# Shaping a minibinder against an enterobacterial immunoglobulin domain

The starting design was an 83-residue minibinder that met its target, an immunoglobulin domain-containing protein from Enterobacteriaceae, with two helices and a connecting loop.

Target sequence: MDNALRLTTDLPDTKSVTSGSALSLTVVAAGGTTPYSYVWKKGGSAVSGQTTATFNKSNTAAGDAGDYVCEVTDASTPAGKVTSSTCTVTVA

Starting binder: SRQERQLRRLQRQYRQAHARLIRFNARNANEGGGEGPPAAQRQFARLLAEAERLNDRIMDLIDEMEREARRSGRSSSSSSSSS

Structure prediction before any mutation:
């Protein structure tokens, strides 16, 4: 009966990406009440346009480096929410 | 119950705010990767904050209603012997 919203796959502590390559970050949530919604944040600011459990950015640049988190919200009322670990992204 | 009507109103408002947030975010996903334009980022942050504020209000109201129910209804269910 442990059905609380939680992450079964979390972000790595760090991620290195070569400039010009794609950046991809993935979480997996379980429990709570589906469907889930996802909010990605970079440097503490919400990132519009990333709607899924996977953050995608093609053609990464130095400006894409930073600290990323994902907040997952379920469909409960009041909504359940969990926040991922912080992933520090570096771009070479 | 006035509190029950307010709770239903807040739950509806939250569902609408959350749906608005999801729809806005999906629209930006169709236009590009990464962060999207600054105006879209600001609007997304506003929609997110509104949904979060409503959810907090719902949690507070439910907690208040539960406390009042305990105080006024604690002994009534077991001493109700009109049957």

Helix 1 ran from target Thr77 past Ser37 to Thr51, and the loop lay near target Lys42 and Gln50. Helix 2 covered target Val39 and Ala46 to Ser48, then continued to Pro78 and Ala79.

All structures and binding effects here were computed by a model, not measured. Each trial made replacements in the best design so far and was compared with it.

## The hydrophobic contacts and the loop

Trial 1 combined Ile22Asn, Gln41Ser, Phe44Gln and Ile58Ser. Ile22 had grazed target Ser37, and Gln41 target Ala46 and Ser48. Phe44 had packed against target Val39, Ala46, Val47 and Ser48, and Ile58 against target Pro78. Predicted affinity diminished, and the model could not place the binder reliably. Making hydrophobic contacts polar was a plausible cause.

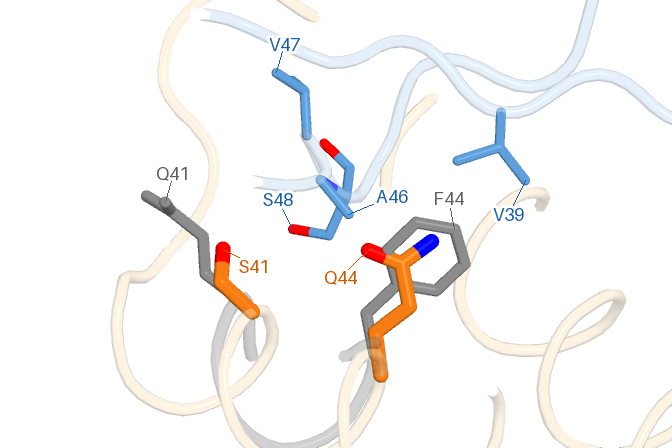
Overlay of Phe44Gln and Gln41Ser near target Val39 and Ala46 to Ser48, with old side chains gray, new ones orange and target residues blue. Only one of the repeated predictions is pictured each time, with dashes for its possible hydrogen bonds; the text counts only contacts that most of the models share.

Trial 2 made Glu35Asp and Ala40Ile. Loop residue Glu35 had formed a salt bridge with target Lys42 and rested on Val47, while Ala40 brushed target Ser48. The pair made predicted binding about the same and was not kept. Ile40 still only brushed Ser48. Asp35 lost the bridge and approached the like charge of target Asp64, suggesting that the bridge was dispensable.

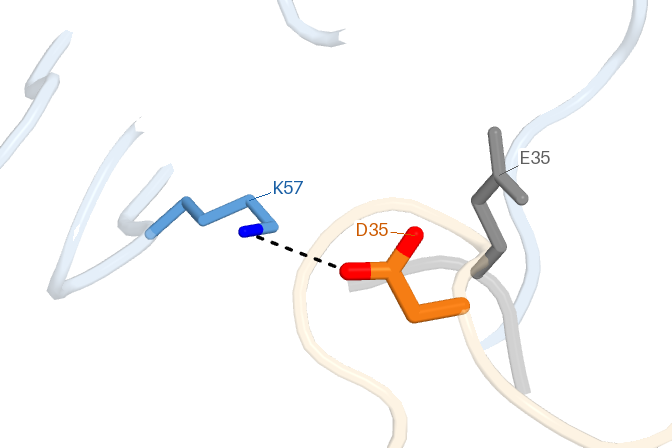
Overlay of Glu35Asp near target Lys57.

Trial 3 introduced Asn25Glu, Ala26Asp and Leu48Phe. Asn25 had hydrogen-bonded to the target backbone at Gly49 and Gln50 and packed against Thr51, which Ala26 grazed. Leu48 had rested on target Val39. Carrying these replacements, the design was probably a weaker binder, and its placement was uncertain. Glutamate lacks the amide hydrogens that asparagine can donate to backbone oxygens, which may have contributed.

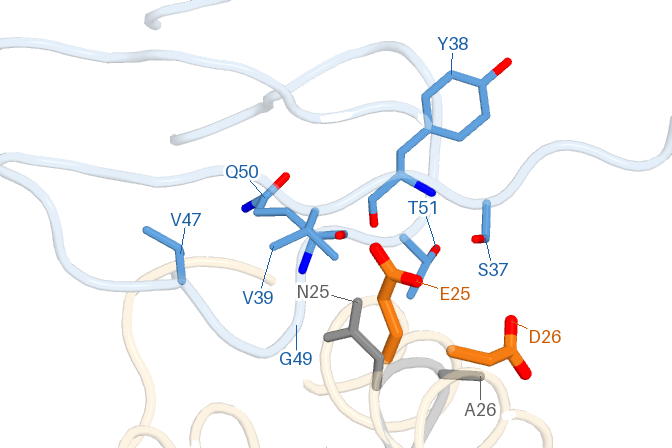
Overlay of Asn25Glu and Ala26Asp near target Ser37 to Val39 and Gly49 to Thr51.

Trial 4 made Ala29Gly, Glu52Ser and Ile58Val. Ala29 had packed against target Gly49, and Ile58 against target Pro78. Glu52 had formed a salt bridge with target Lys81, close to the like-charged Glu71. Following these replacements, the design was predicted to bind more weakly, with no dependable pose. All three shortened a contacting residue, possibly costing both packing and charge pairing.

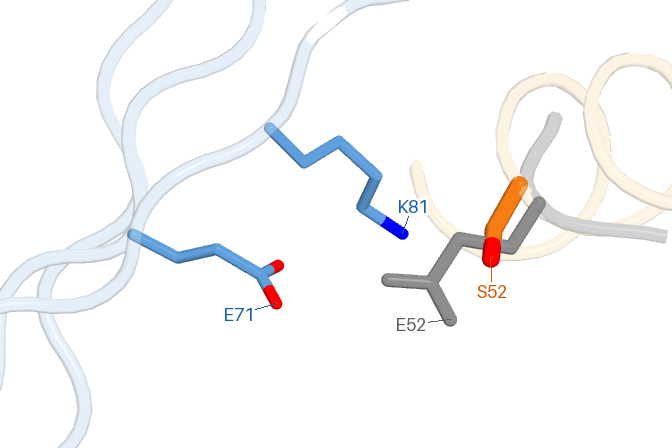
Glu52Ser beside target Glu71 and Lys81.

Trial 5 paired Glu35Asn, at the bridge to target Lys42, with Phe44Leu, on the patch around target Val39 and Val47. For this variant, predicted affinity fell, and no reliable arrangement emerged. Leucine may have covered the patch less fully than the aromatic ring, although the lost charge at position 35 could also have mattered.

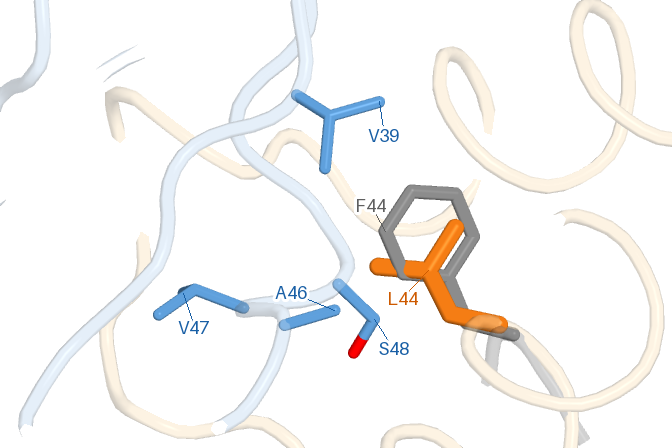
Overlay of Phe44Leu near target Val39 and Ala46 to Ser48.

Trial 6 combined Gln16Arg, Ala40Val and Ile58Leu. Gln16 had made no lasting contact, Ala40 had grazed target Ser48, and Ile58 had packed against target Pro78. The set appeared favorable to predicted binding and was carried forward. Each new residue behaved like the old one, so the contacts did not explain the gain.

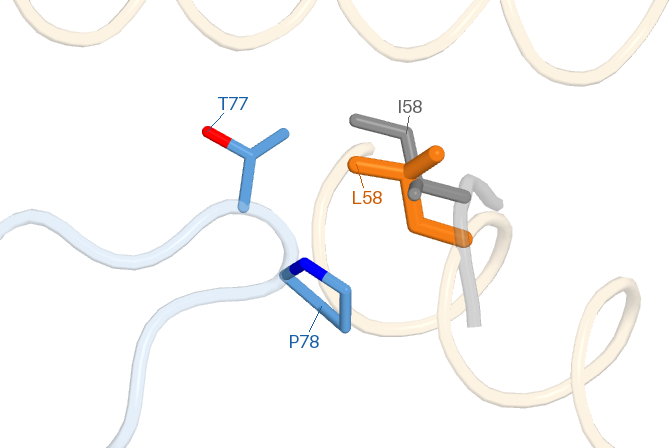
Ile58Leu beside target Thr77 and Pro78.

## Polar contacts along the helices and loop

Trial 7 introduced Arg15Glu, Ala26Glu and Gly34Tyr. Arg15 had grazed target Thr77, and Ala26 target Thr51. Gly34 had shared a backbone hydrogen bond with target Asn56. Predicted affinity diminished. The binder adopted a different pose, with Tyr34 against target Pro12 and Thr26 and neither glutamate in steady contact. The original loop arrangement may have needed glycine's flexibility.

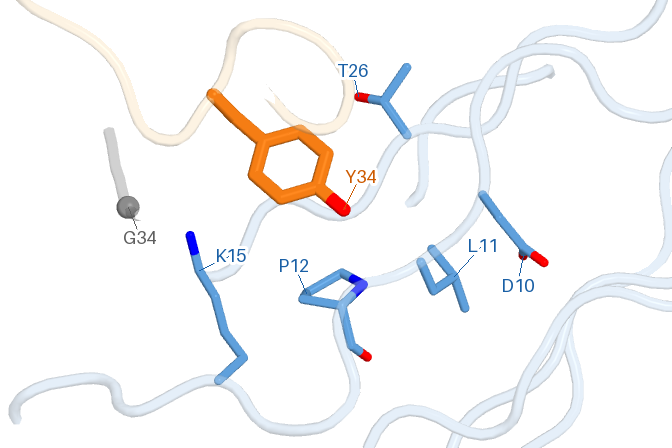
Overlay of Gly34Tyr near target Pro12, Lys15 and Thr26.

Trial 8 made His18Gln, Asn25Gln and Leu48Glu. His18 had hydrogen-bonded to target Ser37, Asn25 had held the target backbone at Gly49 and Gln50, and Leu48 had covered target Val39. These replacements made predicted binding much weaker. The binder shifted, and Gln18, Gln25 and Glu48 hydrogen-bonded to target Ala29 (through its backbone), Thr9 and Thr54, respectively. Altered hydrogen-bond geometry and a charge facing valine could each have disfavored the original site.

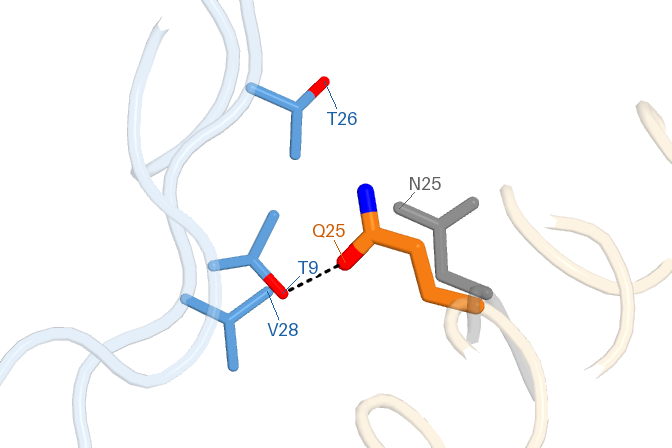
Overlay of Asn25Gln near target Thr9, Thr26 and Val28.

Trial 9 combined Asn25Asp, Glu52Arg, Asn55His and Leu58Asn. Asn25 had bonded to target Gly49 and Gln50, and Glu52 to target Lys81. Asn55 and Leu58 had packed against target Pro78, with Asn55 also touching Ala79 and bonding to its backbone. Carrying all four, the design was probably a far weaker binder, and its position was unresolved. Asp25 could not donate side-chain hydrogen bonds and Arg52 might have repelled Lys81, but no single cause was isolated.

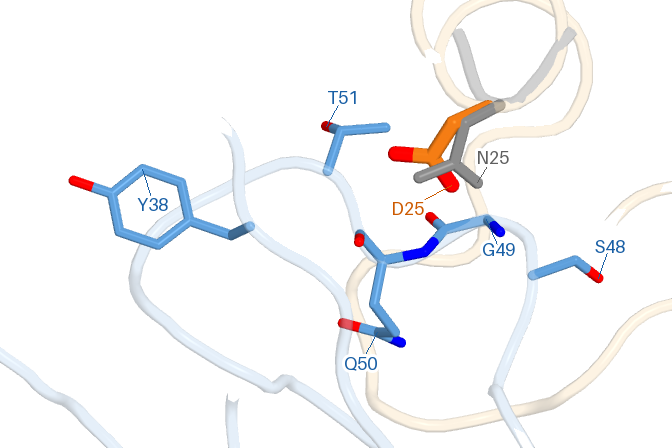
Overlay of Asn25Asp near target Tyr38 and Ser48 to Thr51.

Trial 10 made Gly33Phe and Gly36Leu in the loop. Gly33 had skimmed target Gln50, Asn56 and Lys57, and Gly36 target Ser48. Following these replacements, the design was predicted to bind far more weakly and had no trustworthy pose. Large side chains may have crowded the loop against the target.

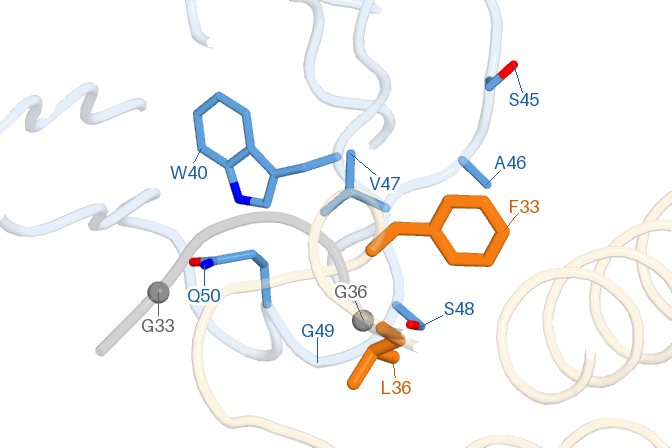
Overlay of Gly33Phe and Gly36Leu near target Trp40 and Ser45 to Gln50.

Trial 11 paired Glu35Thr with Val40Pro. Glu35 had contacted target Lys42 and Val47, and Val40 had brushed target Ser48. For this variant, predicted affinity fell. The pose changed, and neither new residue kept a steady contact. Proline may have distorted helix 2, or the loss of the loop's acid may have been responsible.

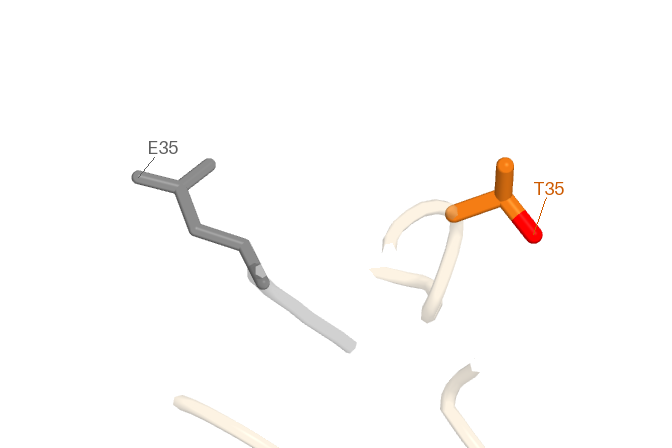
Overlay of Glu35Thr, with no target residue near enough to draw.

## The faces toward the target's strands

Trial 12 introduced His18Tyr, Gln41Tyr and Glu52Lys. His18 had bonded to target Ser37, Gln41 had grazed target Ala46 and Ser48, and Glu52 had paired with target Lys81. The set appeared highly unfavorable to predicted binding, and the model found no convincing placement. The tyrosines may have been too bulky, and the charge facing Lys81 was again reversed.

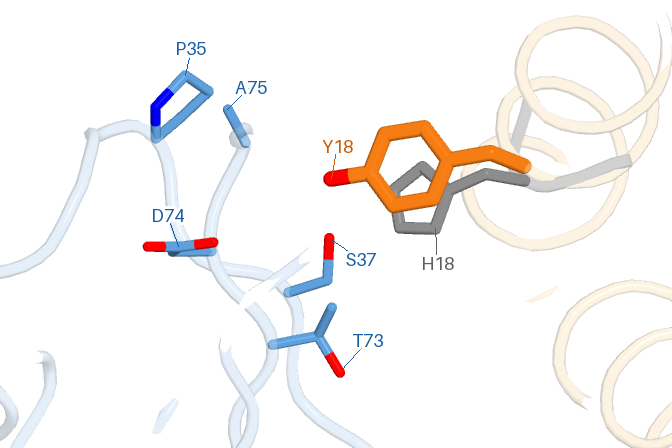
Overlay of His18Tyr near target Pro35, Ser37 and Thr73 to Ala75.

Trial 13 combined Gln11Val, Ala26Ser, Gln41Tyr and Leu48Tyr. Gln11 had packed against target Thr77 and Leu48 against target Val39. Ala26 had lightly touched target Thr51, and Gln41 target Ala46 and Ser48. Predicted affinity diminished sharply, leaving the pose uncertain. Both aromatics tried at position 48 had now appeared in losing variants, hinting at limited room over Val39.

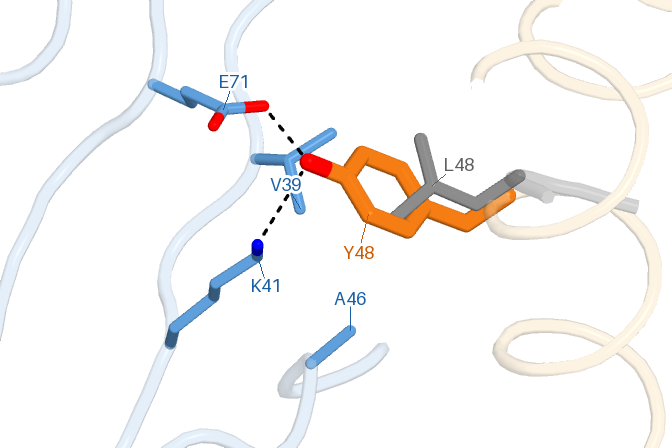
Leu48Tyr beside target Val39, Lys41, Ala46 and Glu71.

## Around target Ser48

Trial 14 made Gly32Asp and Gln41Asp. Gly32 had hydrogen-bonded through its backbone to target Ser58, and Gln41 had only grazed target Ala46 and Ser48. The pair made predicted binding stronger and was kept. Asp32 preserved the backbone bonds, while Asp41 bonded to both the backbone and side chain of Ser48. These new bonds plausibly outweighed Glu35's lost packing against target Val47.

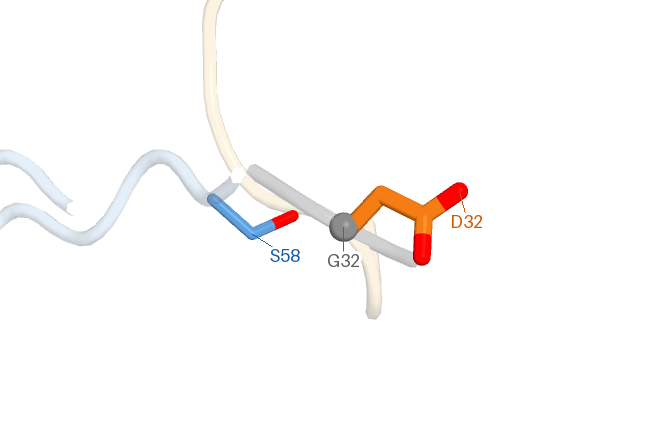
Gly32Asp beside target Ser58.

Trial 15 combined Arg16Gln, Gly36Pro, Glu52Asp and Leu58Met. Arg16 had lacked a steady partner, and Gly36 had skimmed target Ser48. Glu52 had paired with target Lys81, and Leu58 had rested on target Pro78. Carrying these replacements, the design was probably a stronger binder, and it became the best design so far. All four positions kept their roles. Elsewhere, Ile22 gained packing against target Ser37, and Glu35 lost its bridge to target Lys42. Proline may have steadied the loop, but the contacts gave no clear explanation.

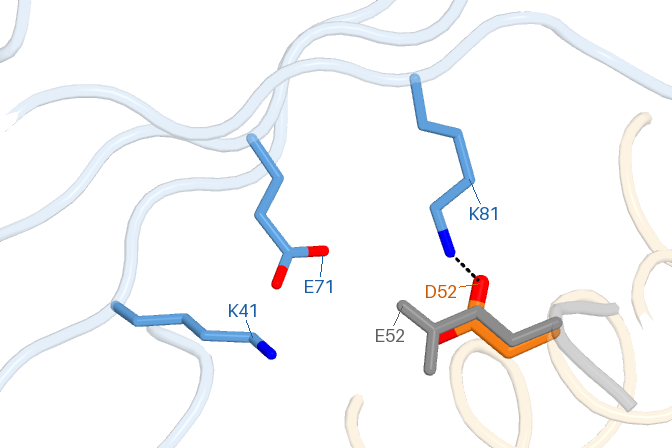
Glu52Asp beside target Lys41, Glu71 and Lys81.

Trial 16 made Asn28Gln and Asp41Asn. Asn28 had brushed target Gly49, and Asp41 had hydrogen-bonded to target Ser48. Following these replacements, the design was predicted to bind more strongly, and both were kept. Asn41 retained the hydrogen bonds, Gln28 packed against Ser48, and Ala29 regained its packing against Gly49. A snugger fit around this target loop was the likely reason.

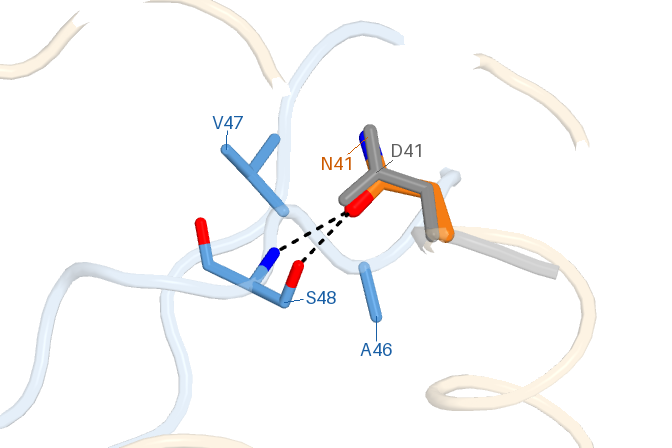
Asp41Asn beside target Ala46, Val47 and Ser48.

## What the target favors

The design from trial 16 was the best overall, with a confidently modelled interface and far better predicted binding than the start. It carried Asn28Gln, Gly32Asp, Gly36Pro, Ala40Val, Gln41Asn, Glu52Asp and Ile58Met.

Final binder: SRQERQLRRLQRQYRQAHARLIRFNARQANEDGGEPPPAVNRQFARLLAEADRLNDRMMDLIDEMEREARRSGRSSSSSSSSS

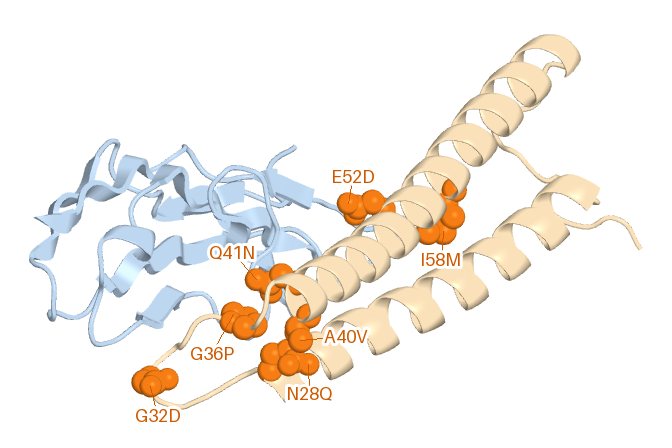
The final complex, with the target pale blue, the binder pale orange and side chains that differ from the start as orange spheres.

Because replacements always came in groups, lessons about single positions remain inferences. The predictions favored Phe44 and Leu48 over the hydrophobic patch around target Val39. They also favored a long nonpolar residue at binder position 58, leucine or methionine, joining Met59 and Ile62 around target Pro78.

The preferred polar contacts were His18 with target Ser37, Asn25 with the target backbone at Gly49 and Gln50, and Asn55 with that of target Ala79. Target Ser48 suited asparagine or aspartate at binder position 41, with Gln28 and Pro36 packed alongside. Target Lys81 suited an acid at binder position 52, despite the nearby Glu71.

The predictions argued against aromatics at binder positions 41 and 48, bulky side chains at 33, 34 and 36, a positive charge at 52, and smaller or polar residues at 44 and 58. Even close relatives of Asn25 appeared only in designs predicted to bind worse.